The binder covers a largely hydrophobic face of the cell division protein ZapA from Clostridia, formed by two helices and an adjoining exposed strand. It is a 78-residue minibinder that lays its own two helices on this face and pairs its first strand with the target's. Every structure here is computed, and each effect on binding is a judgment drawn from a model's assessment of the interface, not a measurement.

Target sequence: MNIVTVSINDVDYNLKGEENDEYLKKVADYVDKKMKTIMESNPKLSGTAAAVLTAVNVVDDLFKCEVSYKGLNEEIRNLKAKEKDYEEQIAALKELVARVQGENSELLQKLNDSKVDENLKAKDEELARLKEEVEKLKEELKNTKNSFEKNKAENKELKFQLRSARYKINYLEQELVENQINLAKIKKMSNPLINHEKIK

Starting binder: SDEERPVSMEPSGGPASHEDRAIALLLGLVPPVRGHPANLEVTRVSAPRPARIPVPLPPTREGIRAALRLMFRILRAE

Here is the predicted structure of the unmutated complex.
């Protein structure tokens, strides 16, 4: 277990836990800044009252962040389902391409094996049709390859967005807390029970 | 030596103050990146008496509410 010394509300504490030192210092800095901001805005609050008000604000922001996190998880689930559907479509198209390429090779082999002059005109017409079909299949193959690369790039982008969403939650906690503290403080200051400075 | 007393608080050892207990609870509410620190111990440096971190019962809404309820009890006792 790691032990780290931190300062919270100008009092030194030893934190002992299984988390690394950098994390424990971050938590302490986060709490200290929130408490000091609240106490600066409300100088008559005791340290205990400031800690409780800070905790209410942290929990409120956590629940709001949890709602957003659940929404992102649902979006991730939907995107993974779409990814699987694309993978199935790509596999089906690859099989179609392989079948068409096999048929093309067979037709070219038959054309190559024919030496009958009687059928030369019919074979020329069939060759023209087959050449047109080959060009259509080449275009379809090109489009399928482009679609495959696009889906691969989208998959990579979606994986990046998933990772970024996790980091955004941490960043938004800081920014949301900064913005939401003023709102929660205003609401708490207008509450008669909280603004009653009945300190025993 | 270099011992500076923060604002009138005595470091001379009594039970953990209401503020120390509230701060310990607040530290337990901040969600960890990798998992909840279930065994976080908080000790005031100049009065080395561990403040028990009330680990919220699992990291759930119910556990968080239990921690807040305890913090309000501490505040009322002050």
């Amino acid at each position: 277990m790691n032990i780290v010394t931190v300062s919270i509300n100008d009092v030194d504490y030893n934190l002992k836990g299984e988390e690394n030192d950098e994390y424990l210092k971050k938590v302490a800095d986060y709490v200290d800044k929130k408490m000091k901001t609240i106490m600066e805005s409300n100088p008559k609050l005791s340290g205990t009252a400031a800690a409780v008000l800070t905790a209410v604000n942290v929990v409120d922001d956590l629940f709001k962040c949890e709602v957003s996190y659940k929404g992102l998880n649902e979006e991730i689930r939907n995107l993974k389902a779409k990814e699987k559907d694309y993978e199935e479509q790509i596999a089906a198209l690859k099989e179609l391409v392989a079948r068409v390429q096999g048929e093309n090779s067979e037709l070219l082999q038959k054309l190559n094996d024919s030496k009958v002059d009687e059928n030369l005109k019919a074979k020329d017409e069939e060759l023209a049709r087959l050449k047109e079909e080959v060009e259509k299949l080449k275009e379809e193959l090109k489009n399928t390859k482009n679609s495959f690369e696009k889906n691969k790039a989208e998959n990579k982008e979606l994986k990046f967005q998933l990772r970024s969403a996790r980091y955004k939650i941490n960043y938004l906690e800081q920014e949301l807390v900064e913005n939401q503290i003023n709102l929660a403080k205003i609401k708490k200051m207008s509450n008669p029970l909280i603004n009653h400075e009945k300190i025993k | 030596s270099d011992e500076e007393r923060p604002v009138s608080m005595e470091p001379s050892g009594g039970p953990a103050s209401h503020e120390d207990r509230a701060i310990a609870l607040l530290l337990g509410l901040v969600p960890p990146v990798r998992g909840h620190p279930a065994n976080l111990e908080v000790t005031r440096v100049s009065a080395p008496r561990p403040a028990r971190i009330p680990v919220p019962l699992p990291p759930t809404r119910e556990g968080i509410r239990a921690a807040l309820r305890l913090m309000f009890r501490i505040l009322r006792a002050e």

Each mutant is built on and compared with the template, the best design so far. All swaps are in the binder.

## Mutant 1: P31A

Pro31, near the end of the binder's first helix, rests against target Leu62. With alanine there, predicted affinity increases, and this mutant becomes the template.

The binder shifts, and Ala31 contacts target Val27 and makes a backbone hydrogen bond to target Tyr23. Binder Ala22 also reaches target Thr48. Proline constrains the backbone, so its removal probably lets the helix settle more comfortably.

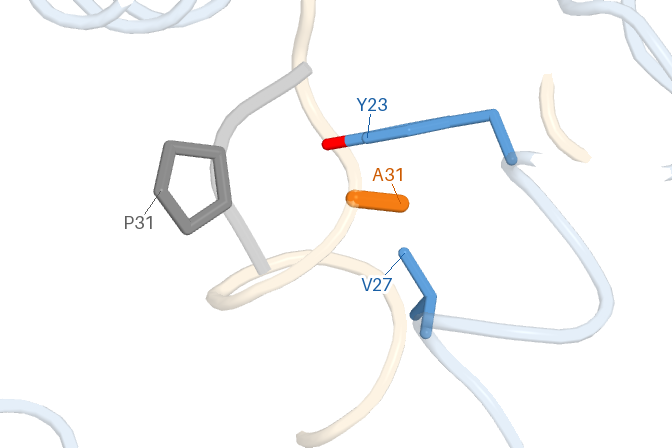
P31A with target Tyr23 and Val27, the old binder overlaid on the new pose (old side chain gray, new orange, target residues blue). These views use one predicted model apiece and draw its polar contacts as dashes; the text goes by what most predictions agree on, which may be fewer bonds.

## Mutant 2: L40Q

Leu40, in the binder's first strand, only grazes target Leu15, Lys16, Gly17 and Leu24. Glutamine is predicted to be severely damaging, so the template stands.

The mutant cannot be placed reliably on the target. One possibility is that leucine holds the strand against a hydrophobic surrounding that a polar amide suits poorly.

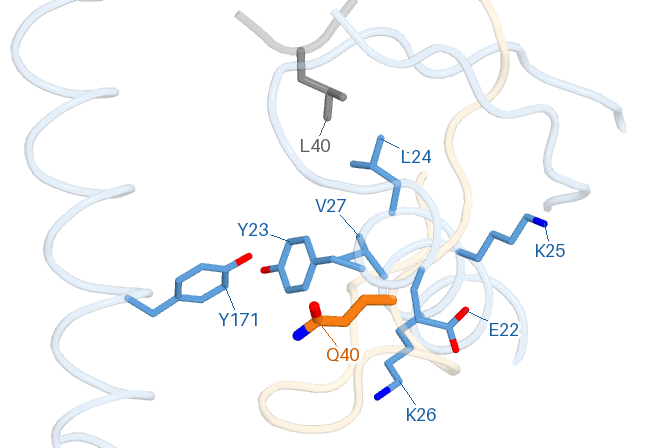
L40Q overlaid on the earlier pose, with target residues including Tyr23, Leu24 and Val27.

## Mutant 3: V42T and R61W

Binder Val42 lies against target Tyr13 and Leu15. Arg61, in the second helix, contacts target Phe63 and forms a salt bridge with target Glu66. The double mutant is a far poorer predicted binder and is dropped.

Its position is too uncertain to read contacts from. Threonine brings a hydroxyl to a nonpolar contact, while tryptophan adds bulk and removes a charge; either could be responsible.

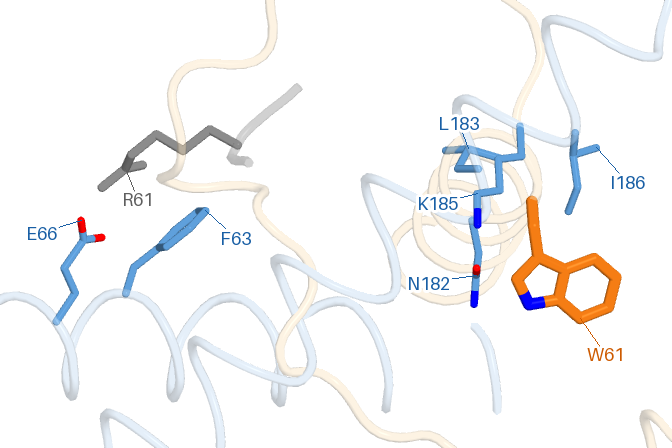
R61W overlaid on the earlier pose, with target residues including Phe63 and Glu66.

## Mutant 4: E4D and L57R

Neither Glu4, in a binder loop, nor Leu57, in the second strand, touches the target consistently. Predicted affinity is about unchanged, and neither swap is kept.

Arg57 forms a salt bridge with target Glu19. However, the shifted pose brings binder Arg52 near the like charge of target Lys16 and breaks Ala31's hydrogen bond to target Tyr23. Gains and losses may cancel.

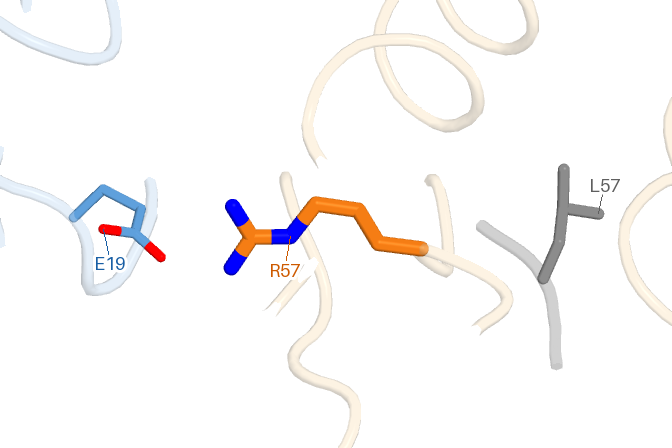
L57R with target Glu19, the old binder overlaid on the new pose.

## Mutant 5: D20E and F72L

Asp20, in the first helix, touches and hydrogen bonds to target Tyr13. Phe72, in the second, covers target Val52 and Val56. Predicted affinity decreases, and the template is retained.

Glu20 still touches Tyr13 but loses the hydrogen bond, and Leu72 reaches only Val52. The longer acid may overshoot its partner, and leucine covers less surface than a ring, but the two effects cannot be separated.

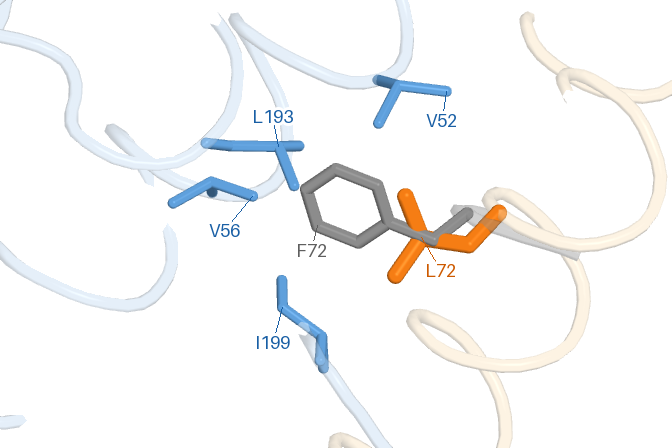
F72L with target residues including Val52 and Val56.

## Mutant 6: P32I and H36R

Pro32, at the end of the first helix, brushes target Tyr23, while His36 in the following loop has no lasting contact. This mutant is a better predicted binder, and both swaps enter the template.

Ile32 has no regular partner. Arg36 lies against target Glu19 and Tyr23, with a salt bridge to the former and a backbone hydrogen bond to the latter. As the pose moves, binder Leu27, Leu29 and Val33 pick up target Ala28, Val59 and Val58, respectively. The benefit could come from arginine's reach, the removal of another proline, or both.

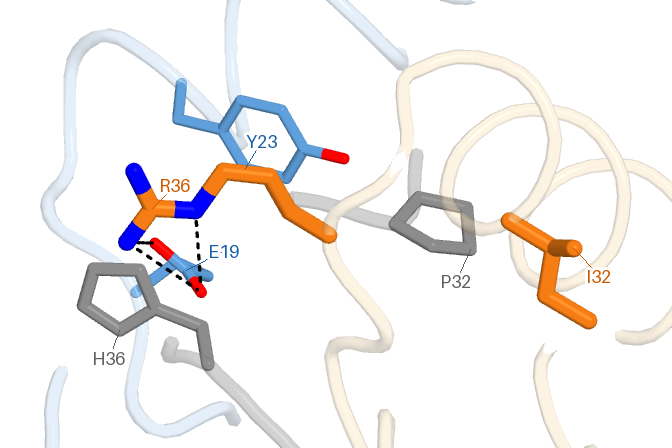
H36R and P32I with target Glu19 and Tyr23, the old binder overlaid on the new pose.

## Mutant 7: R36K and V45A

Arg36 engages target Glu19 and Tyr23. Val45, just past the first strand, pairs its backbone with target Asp12 and touches target Asp12, Tyr13 and Asn14. The swaps are predicted to be tolerated, without gain, and are not adopted.

Lys36 keeps arginine's contacts except the salt bridge. Ala45 loses Asn14 but preserves the backbone pairing. Neither lost contact appears essential.

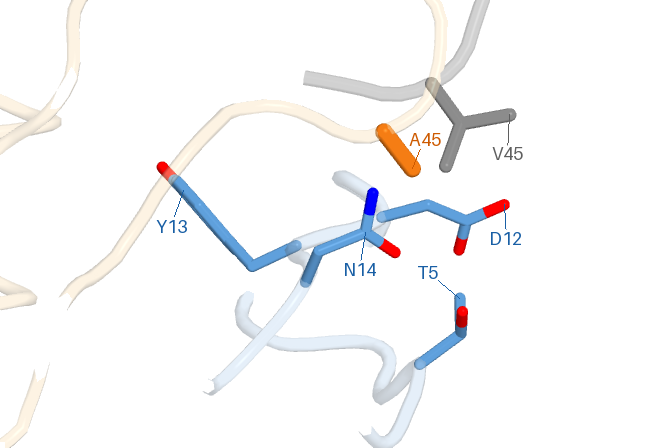
V45A with target Thr5, Asp12, Tyr13 and Asn14.

## Mutant 8: H18G and P37R

His18, in the first helix, skims target Thr48, and loop residue Pro37 skims target Glu19. There is little change in predicted affinity, so the template stays.

The new residues make equally faint contacts, and binder Glu78 loses its hydrogen bond to target Ser46. Both positions seem peripheral, and placing an arginine near an acid does not guarantee a salt bridge.

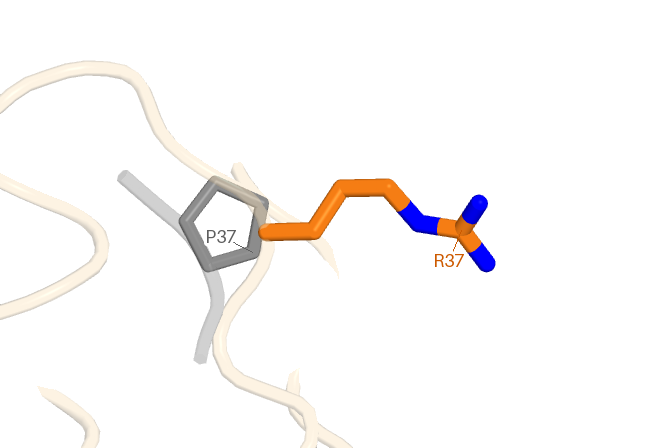
P37R, with no target residue near enough to draw.

## Mutant 9: P54R

Pro54 sits in the second strand and makes no stable contact with the target. Arginine is predicted to be advantageous and is carried into the template.

Arg54 has no stable target partner either. The pose shifts so that binder Arg34 forms a salt bridge with target Glu19 and binder Asn39 hydrogen bonds to target Glu18, while binder Val33 and Arg36 give up some packing. The effect is presumably indirect, perhaps because a strand without proline can adopt a more regular shape.

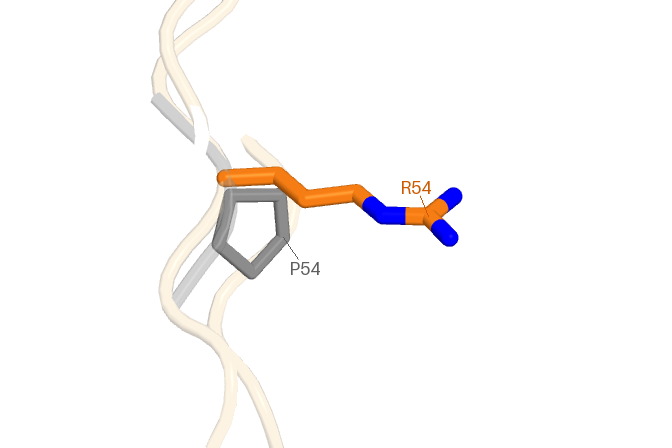
P54R, with no target residue within drawing distance.

## Mutant 10: A31I

Ala31 touches target Val27 and has a backbone hydrogen bond to target Tyr23. Isoleucine gives a comparable predicted binder, and alanine is kept.

Ile31 retains Val27 but not the hydrogen bond. Binder Val33 gains target Val58 and Leu62, while Arg34 loses its salt bridge. Since alanine and isoleucine both serve, the earlier gain here probably owes more to losing proline than to that hydrogen bond.

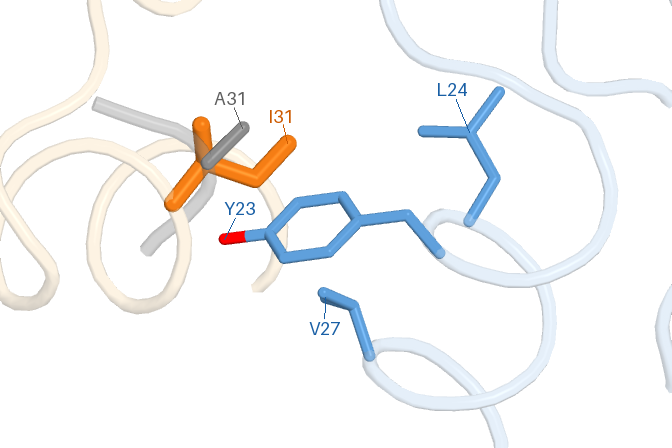
A31I with target Tyr23, Leu24 and Val27.

## Mutant 11: A22L

Ala22, in the first helix, sits against target Thr48. Leucine lowers predicted affinity and is discarded.

Leu22 additionally reaches target Val52, but the pose shifts and the binder's Glu19 loses its hydrogen bonds to target Asn9 and Thr48. The larger side chain likely wedges this part of the helix away from its polar anchors.

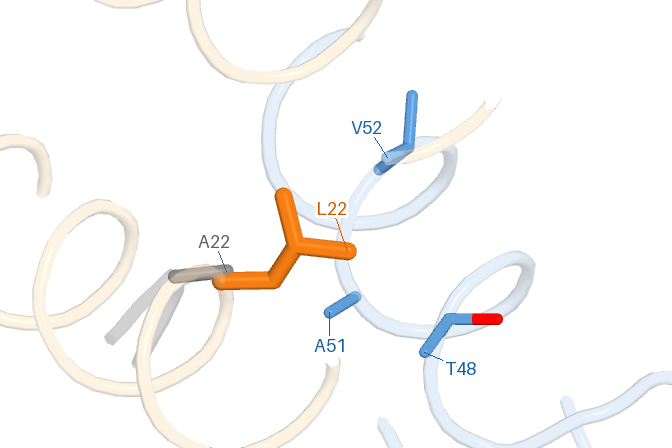
A22L with target Thr48, Ala51 and Val52.

## Mutant 12: R34D

Arg34, in the loop after the first helix, pairs with target Glu19 and leans on target Tyr23. The charge reversal is predicted to be roughly neutral, leaving the template as it is.

Asp34 hydrogen bonds to Tyr23, and binder Val33 gains target Val58 and Leu62. The loop seems able to trade the salt bridge for other contacts.

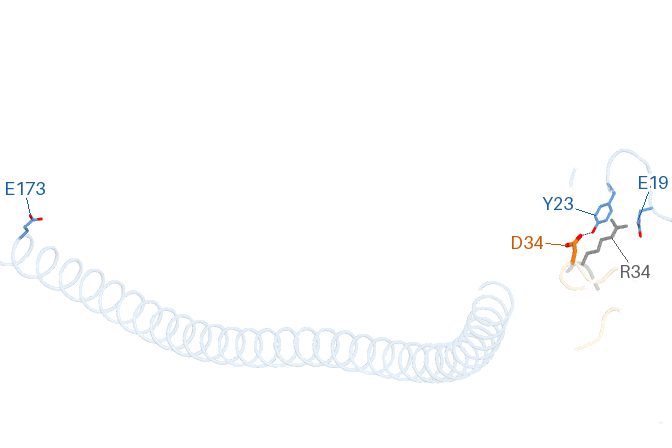
R34D with target Glu19, Tyr23 and Glu173.

## Mutant 13: L26S

Leu26 projects from the first helix into a pocket lined by target Val31, Met35, Ala51, Thr54 and Ala55. The serine mutant is a poorer predicted binder and is set aside.

Ser26 touches Val31 and hydrogen bonds to the backbone of Ala51, but the rest of the packing is gone. A small polar group probably cannot repay the cost of leaving a hydrophobic pocket underfilled.

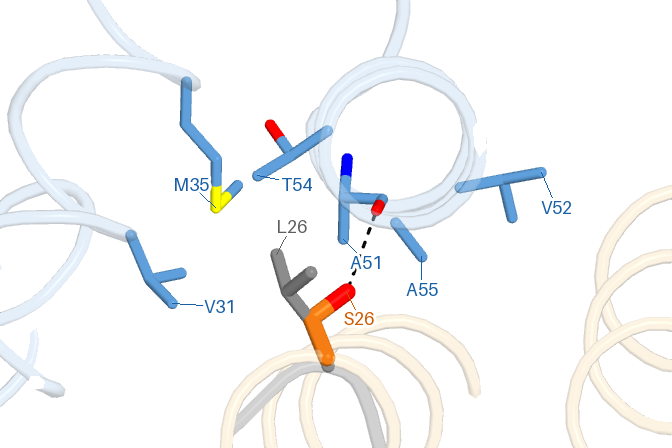
L26S with target residues including Val31, Met35, Ala51, Thr54 and Ala55.

## Mutant 14: I64T and M71A

Along the second helix, Ile64 meets target Val59, and Met71 spreads across target Ala51, Val52 and Ala55. Together the swaps are predicted to be damaging, and neither is kept.

Thr64 still meets Val59, whereas Ala71 reaches only Val52. Reduced hydrophobic coverage is the likely cause, though neither swap is tested alone.

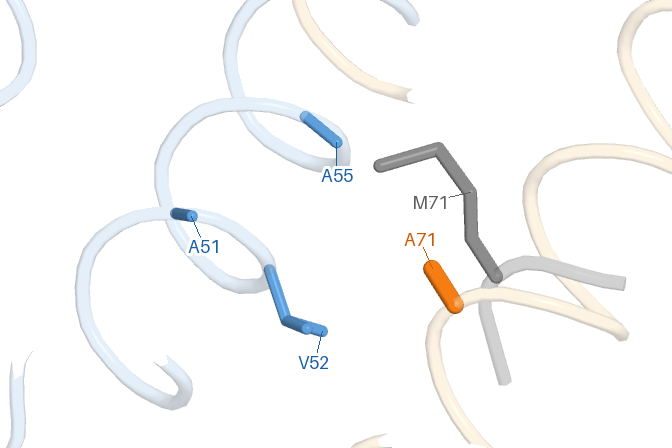
M71A with target Ala51, Val52 and Ala55.

## Mutant 15: V45G and L68I

Val45 pairs with the backbone of target Asp12 and lies over target Asp12, Tyr13 and Asn14. Leu68, in the second helix, contacts target Ala55 and Val59. Predicted affinity falls, so the template holds.

Gly45 keeps only the backbone bond, while Ile68 retains leucine's partners and adds target Val56. Alanine at 45 is tolerated in mutant 7, but glycine removes the remaining packing and may loosen the strand's end. Isoleucine, branched near the backbone, may also suit the helix less well. Either could explain the result.

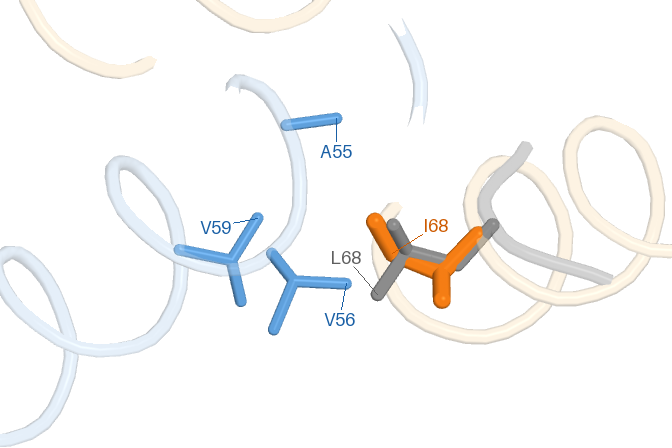
L68I with target Ala55, Val56 and Val59.

## Mutant 16: L75F

Leu75, late in the second helix, contacts target Thr48, Ala49 and Val52. Phenylalanine leaves predicted affinity about level and is not carried forward.

Phe75 keeps Thr48 and Ala49 but loses Val52 as the pose shifts. This edge of the site appears to have room for a ring without rewarding it.

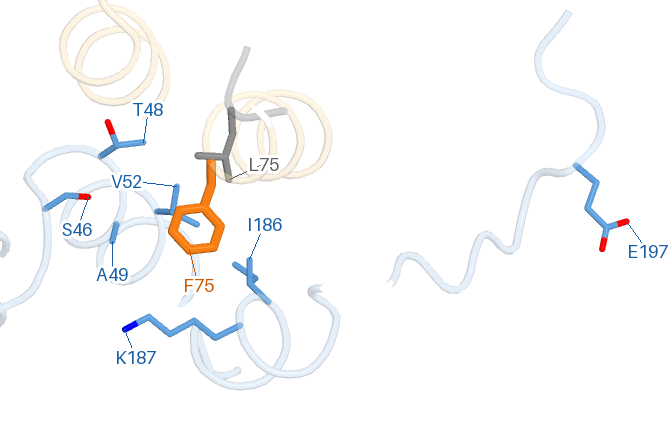
L75F with target residues including Ser46, Thr48, Ala49 and Val52.

## The resulting design

The best design overall is mutant 9, which carries P31A, P32I, H36R and P54R and is a far better predicted binder than the start.

Final binder: SDEERPVSMEPSGGPASHEDRAIALLLGLVAIVRGRPANLEVTRVSAPRPARIRVPLPPTREGIRAALRLMFRILRAE

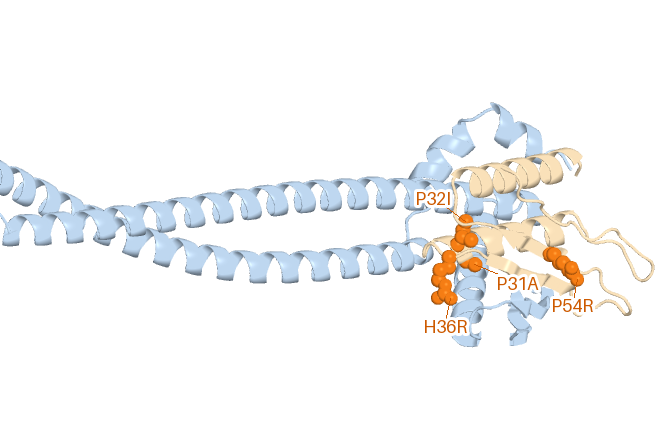
The final complex, with the target pale blue, the binder pale orange and side chains that differ from the start as orange spheres.

## What ZapA wants from a binder

The predictions favor hydrophobic coverage of the target's helices. Binder Leu26 is the clearest case, filling the pocket between target Val31, Met35 and Ala55. Large nonpolar residues at binder positions 64, 68, 71 and 72 continue that surface, although the evidence for them comes from paired swaps. Position 75 accepts leucine or phenylalanine, while position 22 does better with alanine than leucine.

At the target's strand, the favored designs keep backbone pairing through binder residues 41, 43 and 45, with leucine at 40 and valine at 42. They also retain the polar links from binder Glu19, Asp20 and Arg61 to target Asn9, Tyr13 and Glu66, respectively.

Every predicted gain includes replacing a proline in a helix or strand, at 31, 32 or 54, whereas individual salt bridges to target Glu19 appear dispensable. The predictions argue against polar residues at 26 and 40, extra bulk at 22 and, more tentatively, thinning the hydrophobic face of the second helix.